Biochemist: The target is a Tubby C-terminal domain-containing protein from Petrosaviidae: MSRVHPTLRRTDDEEPATTADRPSIWTVWNKSSMGFHGTDGFSIYDSKGRLAFRVDNYSRKHKCFAGQLLLMDANGKALMALRPQQILSMHDRWSGFKGEGGLDPKCSRTHVFSMKRRSILQGCDKAEVYMDSPNDPSPLPRFKTEGCFRRRDCKILGSNGEEVAQISHKKVNRSVTLGDDVFSLIIQPYTDAELIMAFLVIMDRIC

The starting minibinder is: MKIKVRVYLVSLLDLDPDVLKRPGREAEIEPEEYEEFKKLLVTDNEVVEEILRKGAVVFRQDGFYVVIKP

Backbone model:
């Protein structure tokens, strides 16, 4: 039916702007056949369905190799460079660096965190995160995972065991599960969401 | 008796009258769940109305359109 709509509905979406003191809800699409731009990473949407973060395989375009990934905002602005450690052991450790960086010797000045896999006897591997802090010399991890990322049943905990983020299967009306290539991410208030997104990208590689 | 459906999750800006030509994701749901989905049905625009006329249910969740085709 072709009807002219002279006025738009003044509906929608203005109330969600007051989420500063509430958990934030994100929808994460892993490299599925549809909707993703041929990258090997995530596309991450906010609670209004707007693209907020995306991942690009940085080495595919410019670098000789390394498997380096770039976490970006919706406009393609680089937020963090994520690099695997080239060490004698497996690919168990990754580092996150702030900024758009390309390859450069100055990466140590922008280093933010290291994440490494914690092996367990059975089940899914875990991960631990160590933050750069000149004022906190603690050798203990600042974050760690609980549960199984591969099964989308996983939490990220802070140093006091408090839940910081939760990963679960995306469900429609709490009853229909959409599979492993789309999942829900809930981030607790007052948490650096960009940092959590960087952790997810690395967890997809090492867990 | 469960109902076989195809489920689509699509951005509010990207809904297309031809969405049902995509493979979708298969699921089986209880008839009661399907009735609940019908209660959530929206009629936001002409594209949504066209999809409804094709026998699918459309509603919004978490900033996405959910399309359910039995």
């Amino acid at each position: 039916m072709s009807r002219v709509h002279p006025t738009l509905r003044r509906t929608d979406d203005e109330e969600p702007a007051t989420t500063a003191d509430r958990p934030s809800i994100w929808t994460v699409w892993n490299k599925s056949s549809m909707g993703f731009h041929g990258t090997d990473g995530f596309s991450i949407y906010d609670s209004k369905g707007r693209l907020a973060f995306r991942v690009d395989n940085y080495s595919r375009k410019h670098k000789c190799f390394a498997g380096q990934l770039l976490l970006m905002d919706a406009n393609g602005k680089a937020l963090m460079a994520l690099r695997p450690q080239q060490i004698l052991s497996m690919h168990d450790r990754w580092s996150g660096f702030k900024g758009e960086g390309g390859l450069d010797p100055k990466c140590s000045r922008t280093h933010v965190f290291s994440m490494k896999r914690r092996s367990i006897l059975q089940g899914c591997d875990k991960a631990e995160v160590y933050m750069d802090s000149p004022n906190d010399p603690s050798p203990l991890p600042r974050f760690k995972t609980e549960g199984c990322f591969r099964r989308r049943d996983c939490k990220i905990l802070g140093s006091n065991g408090e839940e910081v983020a939760q990963i679960s299967h995306k469900k429609v009306n709490r009853s229909v599960t959409l599979g492993d290539d789309v999942f829900s991410l809930i981030i607790q208030p007052y948490t650096d969401a960009e940092l959590i997104m960087a952790f997810l990208v690395i967890m997809d590689r090492i867990c | 008796m469960k109902i076989k459906v195809r489920v689509y999750l699509v951005s509010l800006l990207d809904l297309d009258p031809d969405v049902l030509k995509r493979p979708g994701r298969e699921a089986e749901i209880e008839p009661e769940e399907y009735e609940e989905f019908k209660k959530l049905l929206v009629t936001d625009n002409e594209v949504v109305e066209e999809i409804l006329r094709k026998g699918a249910v459309v509603f919004r969740q978490d900033g996405f359109y959910v399309v359910i085709k039995p």

Structural biologist: None of these binders has been made or tested; all structures and binding effects are predictions.

Biochemist: What happens when the binder takes E to N at position 46 and G to S at position 63?

Structural biologist: A predicted loss, and the mutant cannot be placed reliably on the target. Binder E46 has no steady contact, while G63 forms a backbone hydrogen bond with target S47. That loop may need glycine's flexibility, but the cause is uncertain.

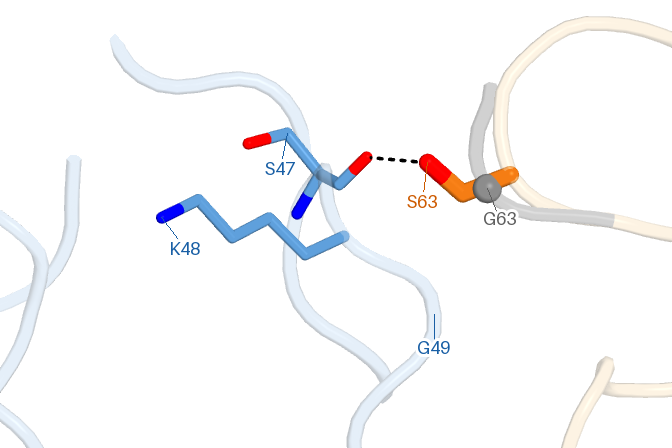
G to S at binder position 63 near target S47, K48 and G49, with the old side chain gray, the new orange and target residues blue. Throughout, dashed lines are the polar contacts of just the one model drawn; some don't hold up in repeat predictions, and the text doesn't count them.

Biochemist: And D to E at position 44 with Q to T at position 61?

Structural biologist: Another predicted loss, again without a trustworthy pose. Binder D44 has no stable partner, but Q61 hydrogen-bonds to the backbone of target K171 and N173 and rests against V172. Threonine may be too short to do that, though either mutation could be responsible.

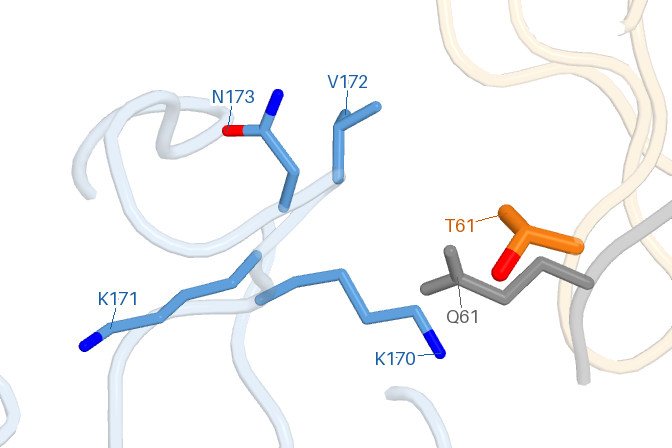
Q to T at position 61, with target K170 through N173.

Biochemist: What about R to Y at position 25?

Structural biologist: That brings a large predicted gain. On the binder's second strand, arginine has a salt bridge with target D181 and touches L178, hydrogen-bonding to its backbone. Tyrosine instead hydrogen-bonds to target W29 and D181 and lies against L178, G179, D181 and V182. A ring with a polar tip seems to suit this partly greasy patch. The mutant becomes the parent sequence.

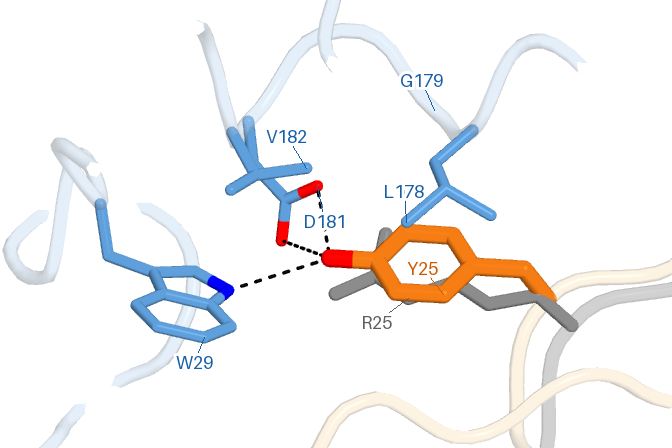
R to Y at position 25, with target W29, L178, G179, D181 and V182.

Biochemist: F to M at position 37 and F to T at position 64?

Structural biologist: The predicted loss is large. In the binder's second helix, methionine keeps target N173 but gives up V176. On its fourth strand, F64 covers target T27, W29, Y45 and G49, whereas threonine holds none steadily. Binder Y25 also loses its bond to target D181. The missing aromatic coverage probably contributes.

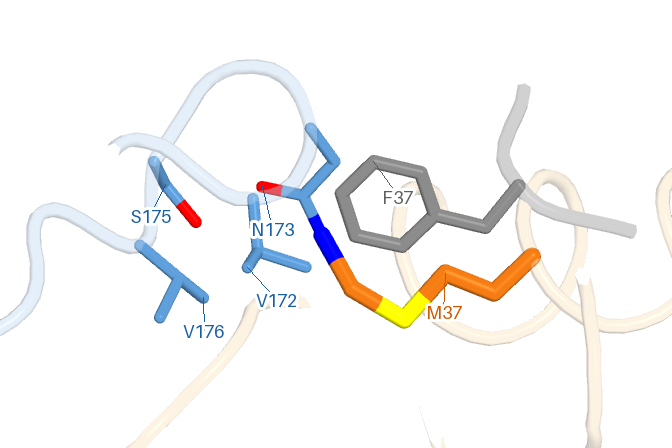
F to M at position 37, with target V172, N173, S175 and V176.

Biochemist: How about S to T at position 11 and E to T at position 30?

Structural biologist: They give a predicted gain and both enter the parent sequence. Binder loop residue 11 trades its contact and backbone bond with target G49 for packing on Y45, perhaps helped by threonine's methyl group. Position 30 has no steady contact either way, but could still contribute.

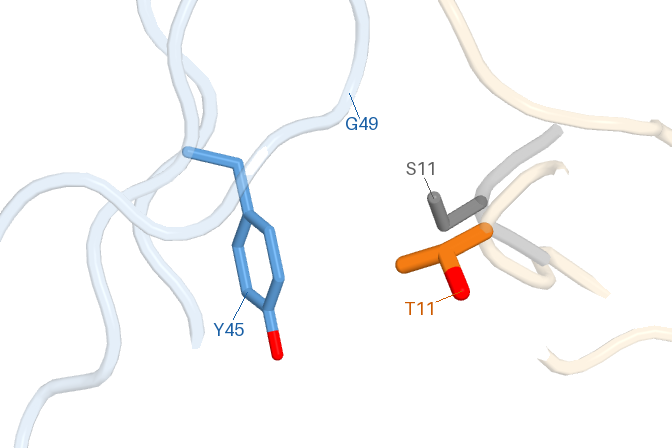
S to T at position 11, with target Y45 and G49.

Biochemist: L to I at position 9?

Structural biologist: A loss is predicted. On the binder's first strand, leucine touches target W29, K170 and L178; isoleucine misses K170. Binder Y25 and F64 also lose interactions with target W29, suggesting that branching close to the backbone disturbs this cluster.

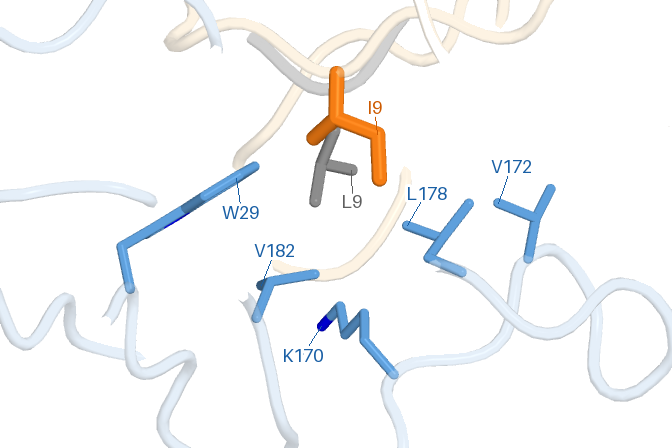
L to I at position 9, with target W29, K170, V172, L178 and V182.

Biochemist: L to P at position 12, together with I to V at position 29?

Structural biologist: This pair is a predicted gain and is carried forward. Binder residue 12 grazes target K48 before, and K48 and G49 after; residue 29 only brushes target V176 in both. Binder E33 picks up contact with target S175. These small differences explain little, though proline may steady the loop.

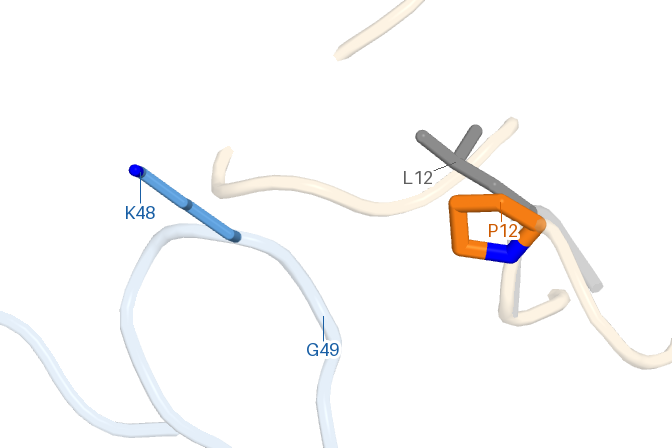
L to P at position 12, with target K48 and G49.

Biochemist: What do Y to F at position 8 and G to Q at position 63 do?

Structural biologist: They cause a large predicted loss. Neither ring at binder position 8 engages the target steadily. Q63 leans on target K48, but glycine's backbone bond to S47 is gone. Both mutants replacing G63 fare worse, hinting that a side chain is unwelcome there, although each carries a second mutation.

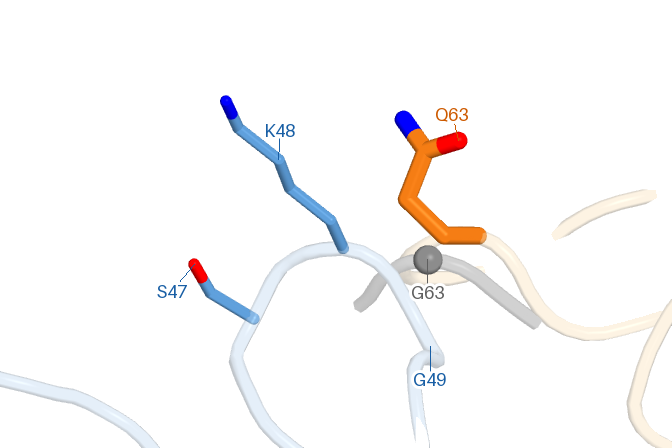
G to Q at position 63, with target S47, K48 and G49.

Biochemist: And L to N at position 9?

Structural biologist: Here the prediction is a large loss. Asparagine still meets target W29 and L178 but, like isoleucine, misses K170 and costs binder Y25 its bond to target W29. Placing a polar amide among hydrophobic groups plausibly adds a further penalty.

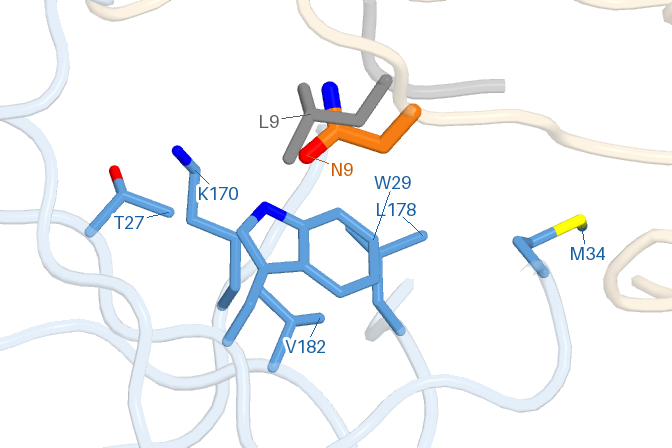
L to N at position 9, with target T27, W29, M34, K170, L178 and V182.

Biochemist: T to P at position 11 and E to P at position 26?

Structural biologist: A predicted gain, so both join the parent sequence. Binder P11 keeps target Y45 and adds F36, which binder V10 and R22 now touch too. Proline often sits well against aromatic rings and may also shape the loop. Position 26 has no steady target contact before or after, so any effect it has is probably indirect.

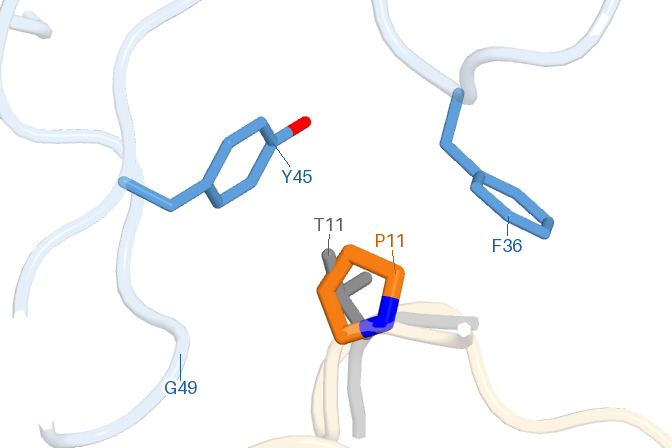
T to P at position 11, with target F36, Y45 and G49.

Biochemist: What about E to K at position 33?

Structural biologist: Predicted binding is essentially unchanged, and the parent sequence stays. On the binder's second helix, glutamate just skims target S175, while lysine hydrogen-bonds to it. That bond may offer little over bonding to water.

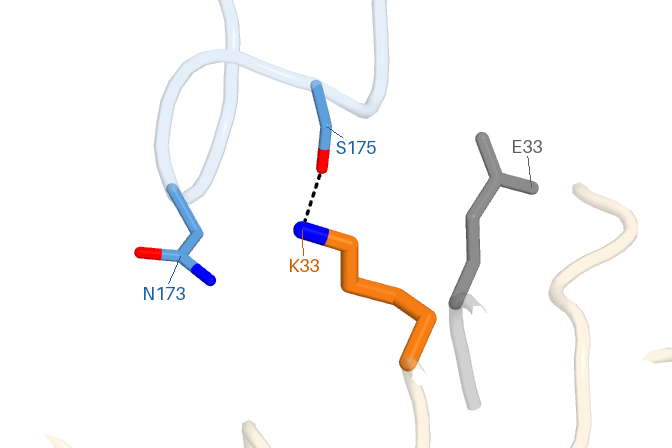
E to K at position 33, with target N173 and S175.

Biochemist: L to M at position 9 with F to M at position 64?

Structural biologist: The prediction comes out about level, so neither is kept. Binder M9 retains all of leucine's partners, and M64 keeps target T27, Y45 and G49 but not W29. Binder Y25 loses its bond to target W29, while binder R22 moves from target F36 to M34. Flexible, hydrophobic methionine seems an adequate stand-in.

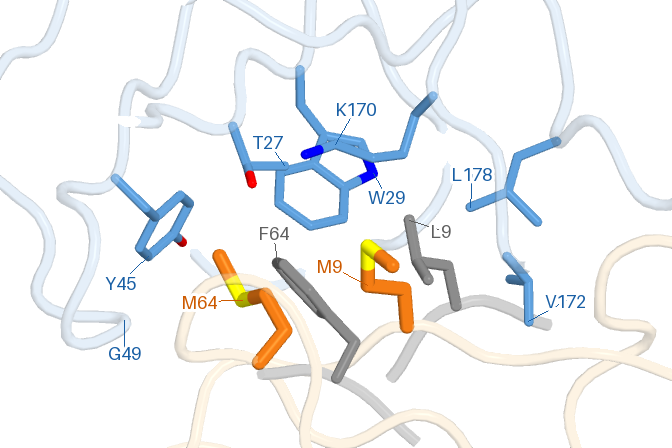
L to M at position 9 and F to M at position 64, with target T27, W29, Y45, G49, K170, V172 and L178.

Biochemist: P to T at position 11 and Y to K at position 25?

Structural biologist: A large predicted loss follows. Binder T11 touches target Y45 but not F36, which binder V10 and R22 also release. Lysine replaces tyrosine's whole network with a bond to the backbone of target T177. Both changes probably hurt.

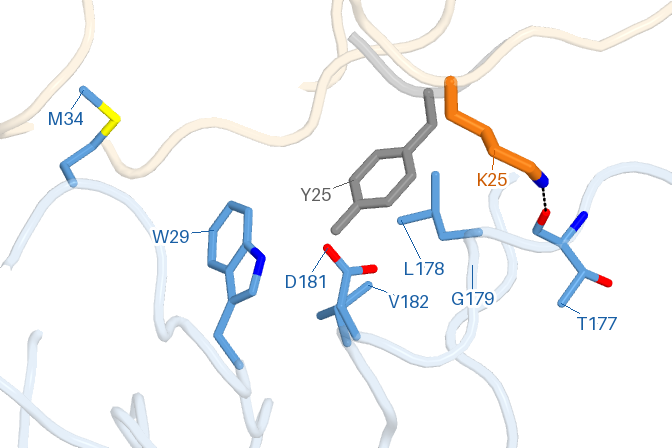
Y to K at position 25, with target W29, M34, T177, L178, G179, D181 and V182.

Biochemist: How do L to W at position 9 and D to T at position 62 fare?

Structural biologist: The mutant shows a large predicted loss. Tryptophan reaches target T27, Y45 and V182 while losing L178, but the binder shifts and its V10, P11 and D14 leave target F36. The ring may be too bulky. Binder residue 62 also exchanges its contact with target I25 and salt bridge with K170 for contact with S47, so the blame cannot be apportioned.

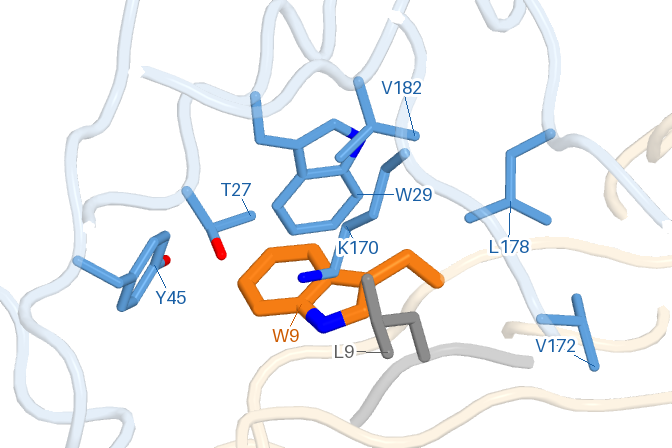
L to W at position 9, with target T27, W29, Y45, K170, V172, L178 and V182.

Biochemist: R to K at position 22 and E to V at position 33?

Structural biologist: No real change is predicted, and the parent sequence stands. Binder K22 has only a glancing contact with target F36, where arginine packs, while V33 sits closer against target S175. The effects may be small or may cancel.

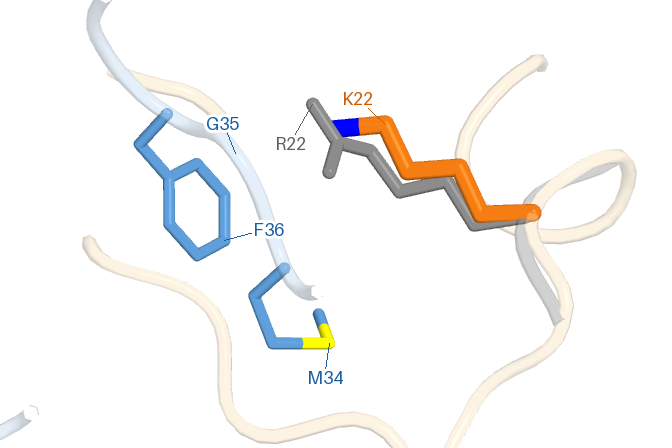
R to K at position 22, with target M34, G35 and F36.

Biochemist: Which design is best overall?

Structural biologist: The one carrying P11, P12, Y25, P26, V29 and T30, with a large predicted gain over the start and a confidently modelled interface: MKIKVRVYLVPPLDLDPDVLKRPGYPAEVTPEEYEEFKKLLVTDNEVVEEILRKGAVVFRQDGFYVVIKP

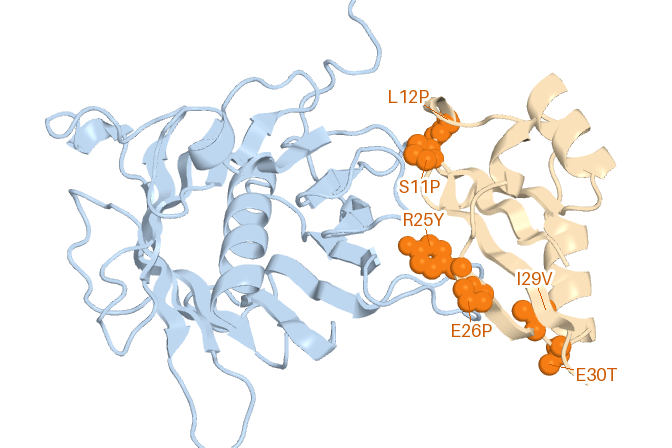
The final complex, with the target pale blue, the binder pale orange and side chains differing from the start as orange spheres.

Biochemist: So what does this target want from a binder?

Structural biologist: The predictions favor hydrophobic coverage around target W29, Y45 and L178, edged with polar bonds. The clearest preferences are tyrosine at binder position 25, bonding to target W29 and D181, and a medium-sized hydrophobic residue at 9, leucine or perhaps methionine.

Paired mutations give weaker support for a sizeable hydrophobic residue at binder position 64, prolines at 11 and 12 beside target F36, Y45 and G49, and phenylalanine at 37 against target N173. They also favor keeping binder Q61 and G63 for their bonds to the target backbone, and D62 opposite target K170. Binder position 33 appears tolerant.

The predictions argue against isoleucine or asparagine at binder position 9 and, less certainly, tryptophan there, lysine at 25, threonine at 61 or 64, and a side chain at 63.